A histidine at the end of a helix, with an aspartate beside it, marked one edge of the site on this RNA binding protein from Cystobacterineae. From there the surface ran along an alanine-bearing helical face and across a loop rich in aliphatic side chains. The binder was a nanobody.

Target sequence: MPLNGKQRRALRAKGHHLEPVVIVGQSGVTEGLLSAVEQALKDHELIKVKINEGPETRHEAADRLAEGTSSELAQLLGRTALLFKARKKDSAFDDITGHSTQSPREPKPAARRPAARKSGARKSAPRRKSPTR

Starting nanobody: QVQLVESGGGLVQAGGSLRLSCTASGRGASIVSAAWFRQAPGKEREFLATVFMRSGRTYYMDSVKGRFTISRDKGKNTVYLQMDSLKPEDTAVYYCTARVSRDDYRSYWGQGTQVTVSS

The two are predicted to dock like this:
């Protein structure tokens, strides 16, 4: 899902103090570089990649980084790309992506108390015919 | 709180070898990924290599591939840089940087360790 402007601003704020985890060198965006970026996204979800030199423009390299890792380009500031890819489970960014809002039973289930639901309150009426007279 | 401490620098003859270490300390300071940089006098800081602590995957810049090896020891919360076939051009202050599990919204830096390669 593409990020909207509010999500992009939140990710930029969270990433402000990051240093690049890998750097694009003179060989450009290679398969080895994409493998490293994918690993970094799995480990961190939000990373910076610096685009030093190479045959691509900074915009072309940033697009290849995002496409090649199936991640979102949250910011390209100068030669630094901020990339985001939420983990499918245990994402630290659910508050930004909205992914964990599918729990309707409690407004904020205290995750510490998983199934403290009184789920047996429903009367499952056995549907048998009881003639009354 | 979280501190990265480098060691292993020094003076070495060209063609020699050194092994740098970087250990993270502090509660919750488990390294998730770490990298080595260097900065020679009058030059910009240069990225060298990255290691990912869980997988052991590495990535190297072409300038040091084949001569430098980054590695890790998860049990000691430590990252290493083995530098072989050293040249005078490798003379620089070497820095470790890392992202750690407790505070993965910033990168930490060590204070640096000097490597001097004489001809």
């Amino acid at each position: 899902m593409p990020l909207n402007g509010k999500q992009r601003r939140a990710l930029r704020a969270k990433g402000h103090h990051l240093e690049p985890v890998v750097i694009v060198g003179q060989s450009g965006v290679t398969e080895g570089l994409l493998s490293a970026v994918e690993q970094a996204l799995k480990d961190h979800e939000l990373i910076k990649v610096k685009i030093n030199e190479g045959p691509e423009t900074r915009h072309e390299a940033a697009d290849r980084l995002a496409e090649g890792t199936s991640s979102e380009l949250a910011q390209l500031l100068g030669r630094t790309a901020l990339l985001f890819k939420a983990r499918k489970k245990d994402s630290a960014f659910d508050d930004i992506t909205g992914h964990s809002t599918q729990s309707p039973r409690e407004p904020k289930p205290a995750a510490r108390r998983p199934a403290a639901r009184k789920s047996g309150a429903r009367k499952s009426a056995p549907r048998r015919k009881s003639p009354t007279r | 709180q979280v501190q990265l401490v480098e060691s292993g620098g020094g003076l070495v003859q060209a063609g020699g070898s050194l092994r740098l270490s970087c250990t993270a300390s502090g509660r919750g300071a488990s390294i998730v990924s770490a990298a080595w940089f260097r900065q020679a006098p009058g030059k910009e800081r240069e990225f060298l290599a990255t290691v990912f602590m869980r997988s052991g995957r590495t990535y190297y810049m072409d300038s040091v591939k084949g001569r430098f090896t980054i590695s890790r020891d998860k049990g000691k919360n430590t990252v290493y840089l083995q530098m072989d076939s050293l040249k005078p051009e490798d003379t620089a202050v070497y820095y470790c940087t890392a992202r750690v599990s407790r505070d993965d919204y910033r990168s930490y830096w060590g204070q640096g360790t000097q490597v001097t390669v004489s001809s």

All structures were computed, and each substitution's effect was inferred from the predicted interface rather than measured. Numbering is sequential along each chain and follows no antibody scheme.

At the start, that histidine, the target's His44, was surrounded by the binder's Val32 and Ser33 from CDR1 and Arg99 and Asp104 from CDR3. CDR2 covered the helical face, and framework Phe47 leaned on target Ile23. This design served as the current lead.

Round 1 tried S33N, and the predicted verdict on binding was strongly unfavorable. Binder Ser33 had hydrogen-bonded to target His44, and with asparagine there the nanobody could not be placed reliably. Asparagine can also form hydrogen bonds, so its greater reach was the likelier problem.

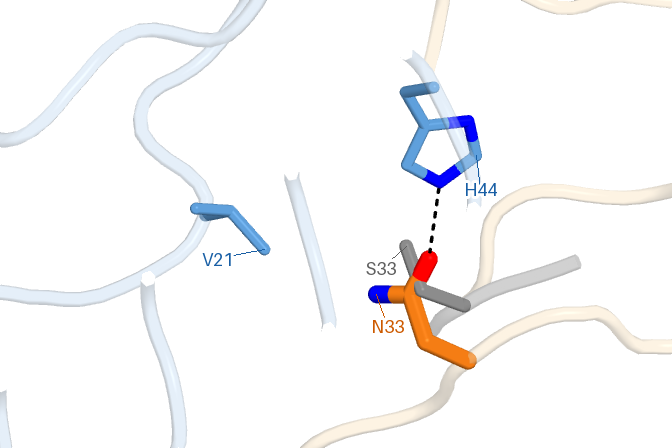
S33N near target Val21 and His44, with the old side chain gray, the new one orange and target residues blue. Only one of the repeated predictions is pictured each time, with dashes for its possible hydrogen bonds; a bond that most other predictions lack is treated as absent in the text.

Round 2 concerned R99W/Y105F/S107R, all in CDR3: modelled binding worsened sharply. Binder Arg99 had hydrogen-bonded to target His44 and the Leu46 backbone, while the binder's Tyr105 lay against target Lys14 and Phe93 and its Ser107 held the target backbone at His17 and Glu19. No dependable complex emerged to show which change mattered.

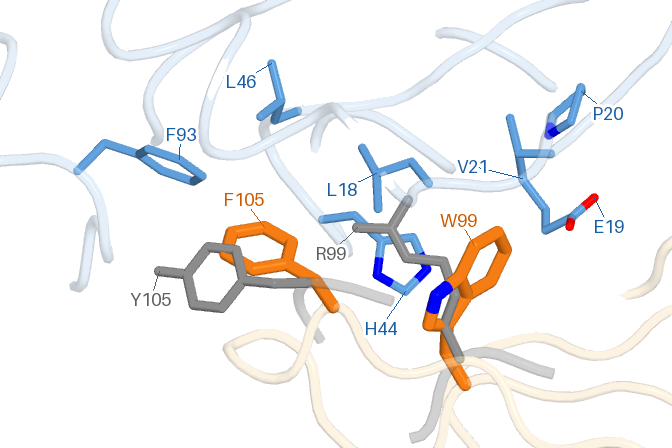
R99W and Y105F among target Leu18, Glu19, His44 and Phe93.

With T50H/R99Q/R106I introduced in round 3, the prediction was severe impairment. Binder Thr50 had hydrogen-bonded to the backbone of target Val21, whereas binder Arg106 only grazed the target. A bulky ring at 50 or a shorter side chain at 99 could have broken polar contacts, but the pose was too uncertain to tell.

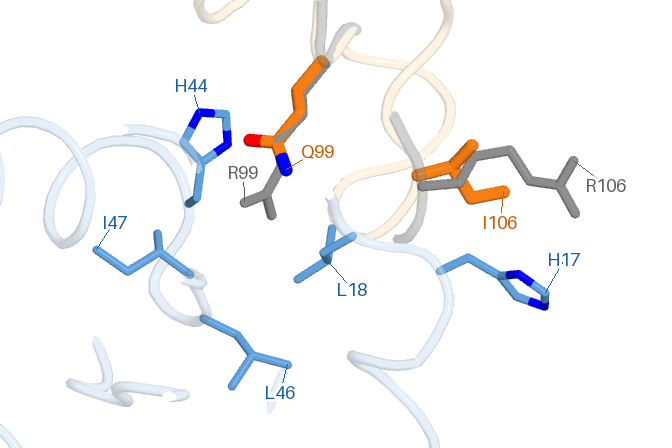
R99Q and R106I, laid onto the earlier pose, near target His17, Leu18 and His44.

In round 4, S55I/Y59R/S107N left the nanobody a much weaker predicted binder. Its Tyr59 had rested on target Val22, Gly32, Leu33 and Ala36, a nonpolar patch that would presumably resist a charge. With two accompanying substitutions and no settled pose, that remained a suspicion.

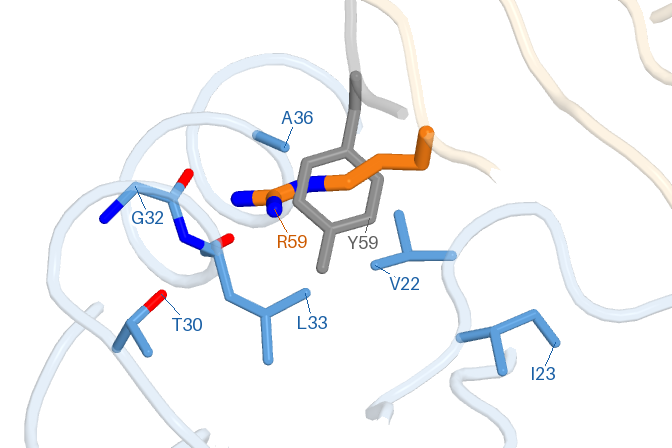
Y59R beside target Val22, Gly32, Leu33 and Ala36.

For T50I/R57D in round 5, the computed verdict was heavily unfavorable. Isoleucine lacked the hydroxyl that binder Thr50 offered to target Val21, and aspartate shortened and reversed the charge of the side chain lying along target Ser35 and Gln39. No credible docking remained to separate these effects.

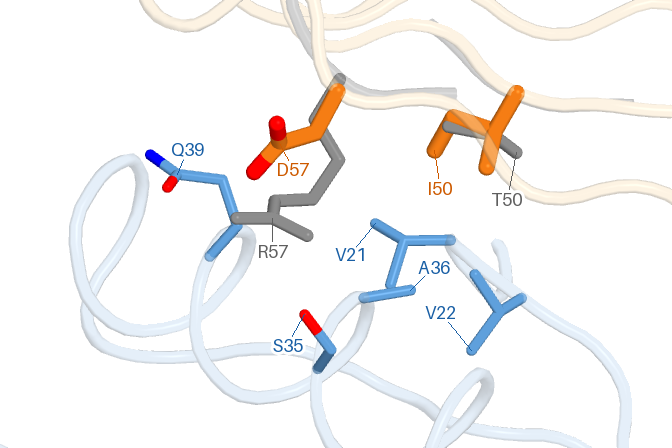
T50I and R57D with target Val21, Ser35 and Gln39.

Round 6 brought V32F/F52W/Y105F, and expected binding fell steeply. Binder Val32 had fitted against target Asp43 and His44, and binder Phe52 against target Val21, Ala36, Gln39 and Ala40. Enlarging both may have crowded the helix, although the variant had no trustworthy pose to confirm it.

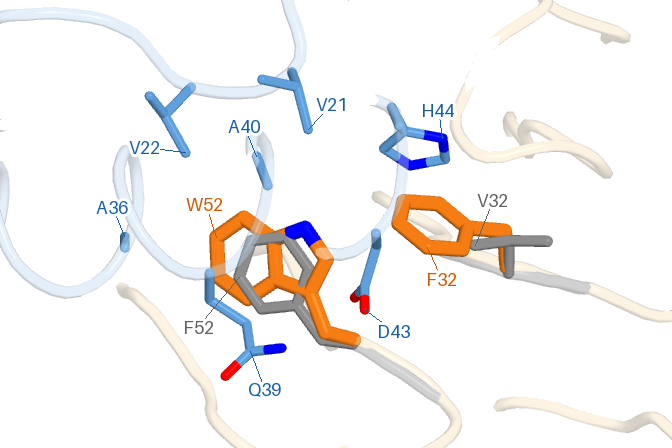
F52W and V32F, laid onto the earlier pose, along target Ala36, Ala40, Asp43 and His44.

When V32F/R54Y/Y59S went in for round 7, the forecast was major impairment. The binder gave up the arginine that formed a salt bridge with target Asp43 and the ring covering target Gly32 and Leu33, while position 32 grew again. Any of these could explain why no convincing complex formed.

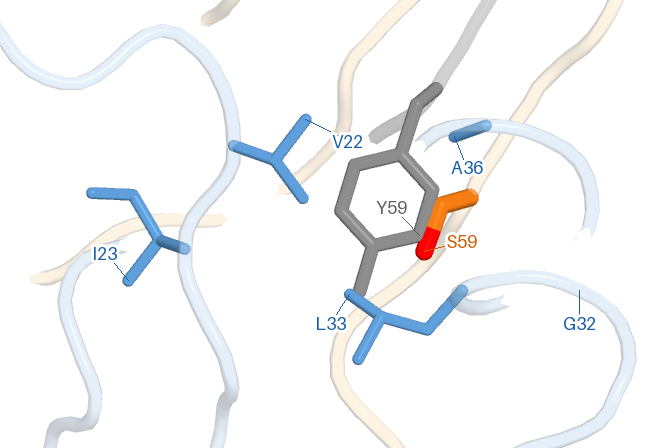
Y59S facing target Val22, Gly32, Leu33 and Ala36.

S33T/F52N, in round 8, made for a far weaker binder in the prediction. Its placement was unresolved. Threonine preserved the hydroxyl available to target His44, so I suspected the small, polar asparagine, an unlikely cover for target Ala36 and Ala40.

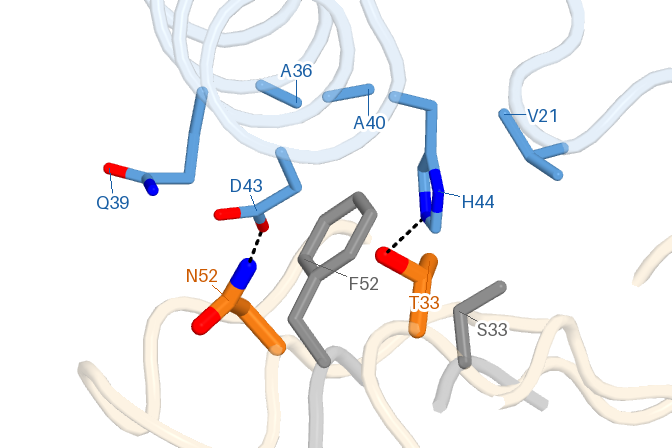
F52N and S33T near target Ala36, Ala40 and His44.

Looking at Y105V alone in round 9, the modelled verdict was decidedly unfavorable. The binder's tyrosine had reached target Lys14 and Phe93, and without it no pose was dependable. A short, branched valine probably could not span that distance.

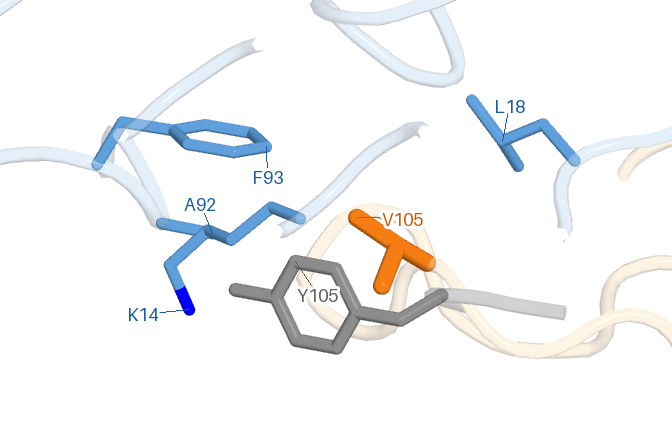
Y105V with target Lys14, Leu18 and Phe93.

Round 10 combined S33T/R54S/R99W: predicted binding improved. Binder Thr33 kept the hydrogen bond to target His44, and binder Ser54 traded the Asp43 salt bridge for a hydrogen bond to target Gln39. The new Trp99 gave up arginine's hydrogen bonds but spread across target Leu18, Glu19, Val21 and His44. Elsewhere, binder Thr50, Met61 and Tyr105 gained packing on target Val22, Gly25 and Leu18 respectively, while binder Asp104 left His44 and binder Arg57 left Gln39.

Broader nonpolar contact plausibly outweighed the lost polar bonds, though no single substitution could claim the credit. All three were carried forward in the current lead.

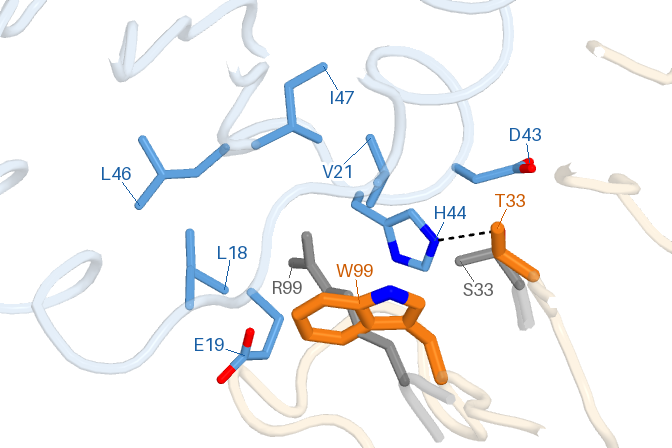
R99W and S33T among target Leu18, Glu19, Val21 and His44.

Once V32H was added in round 11, the computed result was serious impairment. Where valine had nestled against target Asp43 and His44, histidine merely brushed them, and a new hydrogen bond from binder Arg57 to target Ser35 did not compensate. The position seemed to prefer a compact aliphatic group, consistent with both earlier phenylalanine variants.

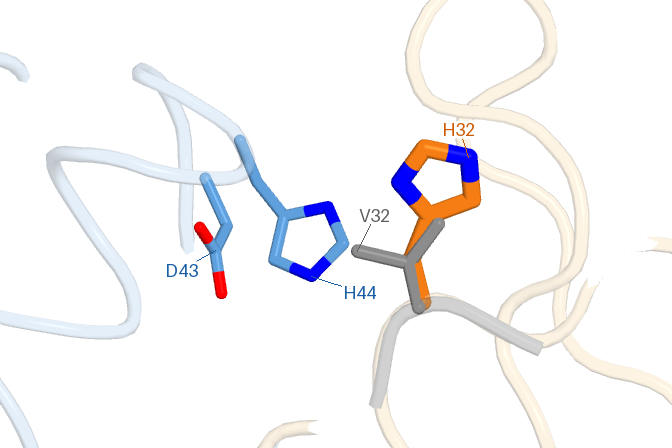
V32H beside target Asp43 and His44.

Round 12's F52W/Y59L/Y105H left predicted binding far weaker. In the current lead, binder Phe52 and Tyr59 covered the helix, the latter also hydrogen-bonding to the backbone of target Ile23, and binder Tyr105 met target Leu18 and Phe93. Leucine could not make that bond, but with all three reshaped and no reliable pose, the cause stayed open.

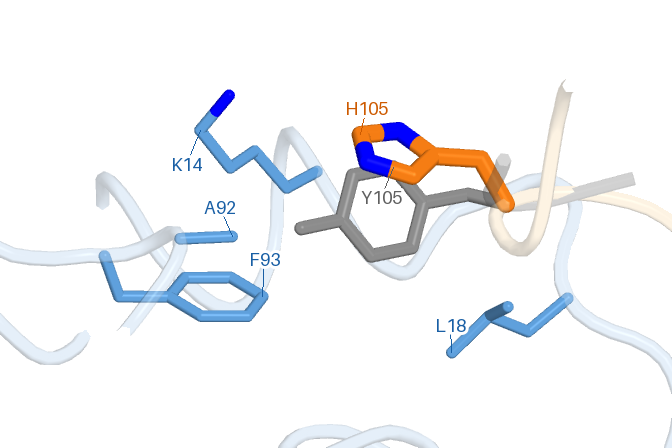
Y105H, laid onto the earlier pose, near target Leu18 and Phe93.

For W99R/R106G in round 13, the predicted verdict was very unfavorable. The nanobody docked differently: its Arg99 formed a salt bridge with target Asp63, and position 106, previously without a steady partner, skimmed target Arg8, Glu72 and Leu73. Losing the tryptophan's packing or loosening CDR3 with glycine may have undone the earlier arrangement.

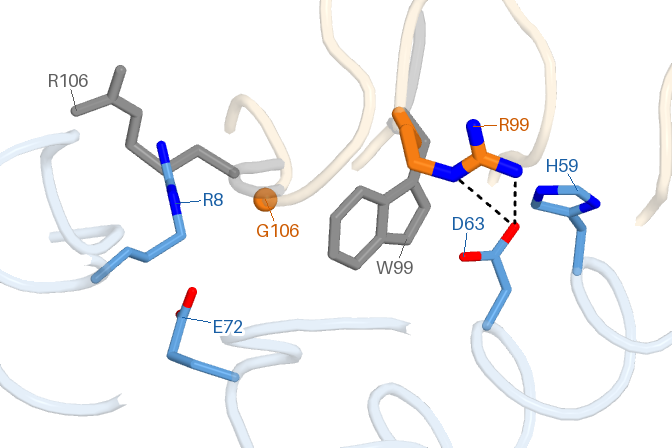
W99R and R106G, with the old binder laid onto the new pose, near target Arg8, Asp63 and Glu72.

Round 14 paired R57V/S107R, and modelled binding improved. Binder Ser107 had by now only glanced off target Glu19, whereas arginine lay along it, formed a salt bridge and hydrogen-bonded to the backbone of target Pro20. Binder Val57 touched the helix more lightly than its predecessor. The pose shifted, bringing binder Ser55 against target Gln39 and breaking the bond between binder Thr50 and target Val21. Charge pairing was an appealing explanation, though it was not isolated, and both substitutions entered the current lead.

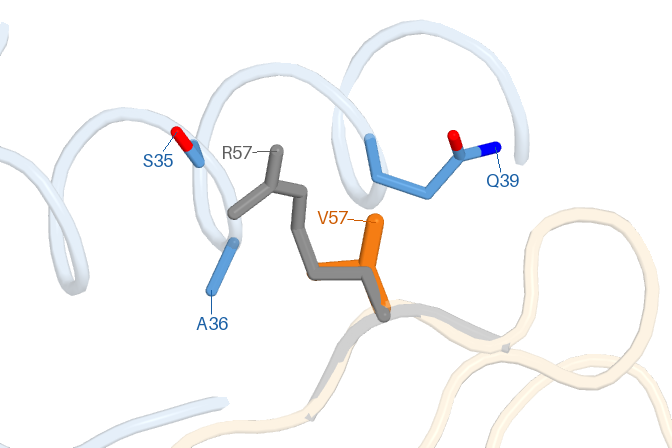
R57V, with the old binder laid onto the new pose, beside target Ser35, Ala36 and Gln39.

With Y59G/D103E introduced in round 15, the expectation was drastic impairment. Binder Asp103 had no persistent target contact, whereas glycine at 59 removed both the ring on the helix and the hydroxyl reaching target Ile23. The tyrosine's loss was therefore the likelier reason that docking became uncertain.

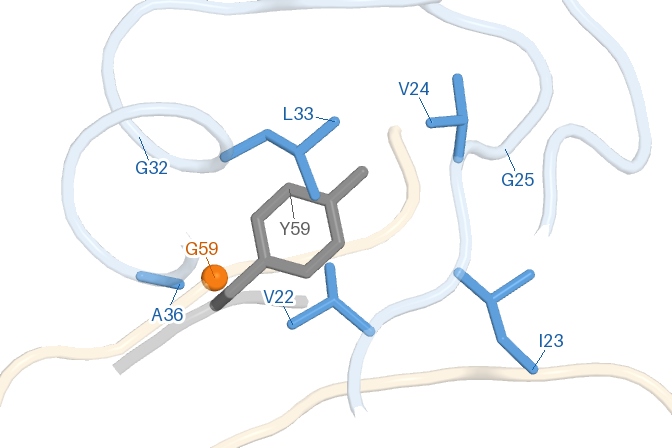
Y59G opposite target Ile23, Gly32, Leu33 and Ala36.

In round 16, Y105F left the nanobody a stronger predicted binder. The current lead's Tyr105 had packed only against target Leu18, while phenylalanine engaged Phe93 as well. Dropping the hydroxyl probably let the ring settle better on these hydrophobic residues. Here the substitution stood alone, so the gain was its own, and it was kept.

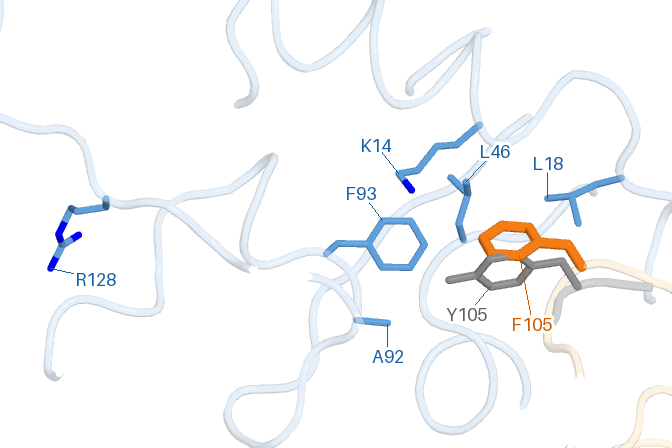
Y105F with target Lys14, Leu18 and Phe93.

Turning to F52V/Y59D/F105N in round 17, the computed verdict was deeply unfavorable. The binder's rings over the helical face and the Leu18 and Phe93 patch all gave way to smaller groups, two of them polar. No pose could be trusted, plausibly because so much hydrophobic cover had gone.

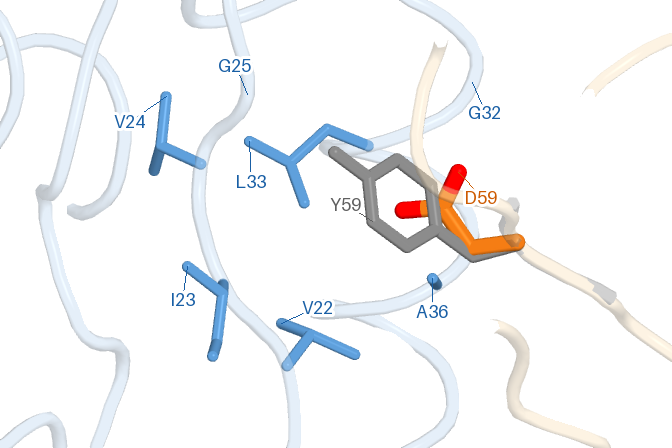
Y59D, laid onto the earlier pose, near target Val22, Ile23, Leu33 and Ala36.

Round 18 tested F52V/F105L: predicted binding worsened greatly. Binder Val52 retained target Gln39 but lost Ala36 and Ala40, and binder Leu105 retained target Leu18 but lost Phe93. The binder's Tyr59 and Trp99 also slipped off Ala36 and Glu19 respectively. Its Ser54 switched from Gln39 to target Asp43, its Arg102 formed a salt bridge there, and its Val57 met target Ser35, all without making up the loss. Hydrophobicity without an aromatic ring's reach appeared insufficient.

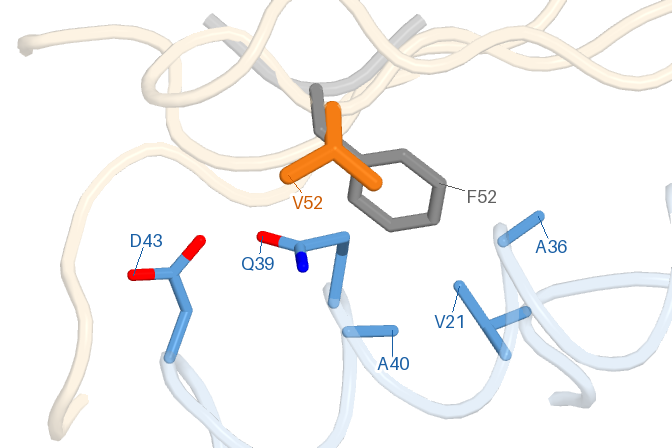
F52V against target Ala36, Gln39 and Ala40.

The best design overall came from round 16 and carried S33T/R54S/R57V/R99W/Y105F/S107R. It was predicted to bind far better than the start, with a confidently modelled interface. It contained all three substitutions that fared so poorly together in round 2, so their value evidently depended on the accompanying changes in CDR1 and CDR2.

Final nanobody: QVQLVESGGGLVQAGGSLRLSCTASGRGASIVTAAWFRQAPGKEREFLATVFMSSGVTYYMDSVKGRFTISRDKGKNTVYLQMDSLKPEDTAVYYCTAWVSRDDFRRYWGQGTQVTVSS

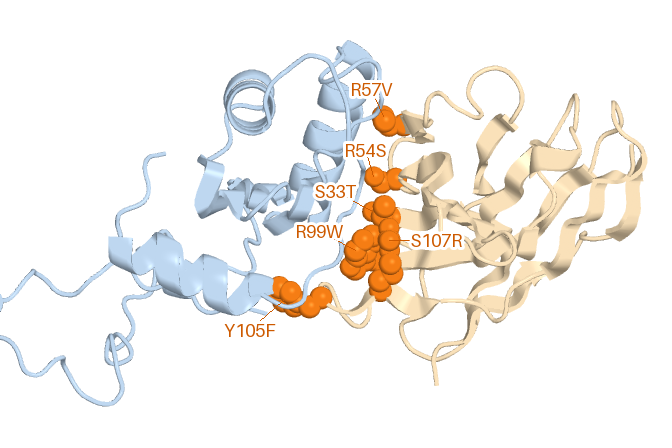
The whole final complex, with the target pale blue, the binder pale orange and side chains that differ from the start as orange spheres.

Taken together, the predictions favored a binder carried by aromatic side chains: Phe52 over the target's helical alanines, Tyr59 on the neighboring nonpolar patch with its hydroxyl at the target's Ile23 backbone, Trp99 across target Val21 and His44, and Phe105 against target Leu18 and Phe93. Beside His44 they favored compact binder residues, valine at 32 and a small hydroxyl-bearing side chain at 33. Polar contacts completed the preferred interface, with binder Ser54 and Ser55 bonding to target Gln39 and binder Arg107 pairing with target Glu19. They argued against rings at 32, asparagine at 33, smaller or more polar replacements for the ring at 105, and every replacement tried at 52 and 59, although those two positions were only ever changed alongside others.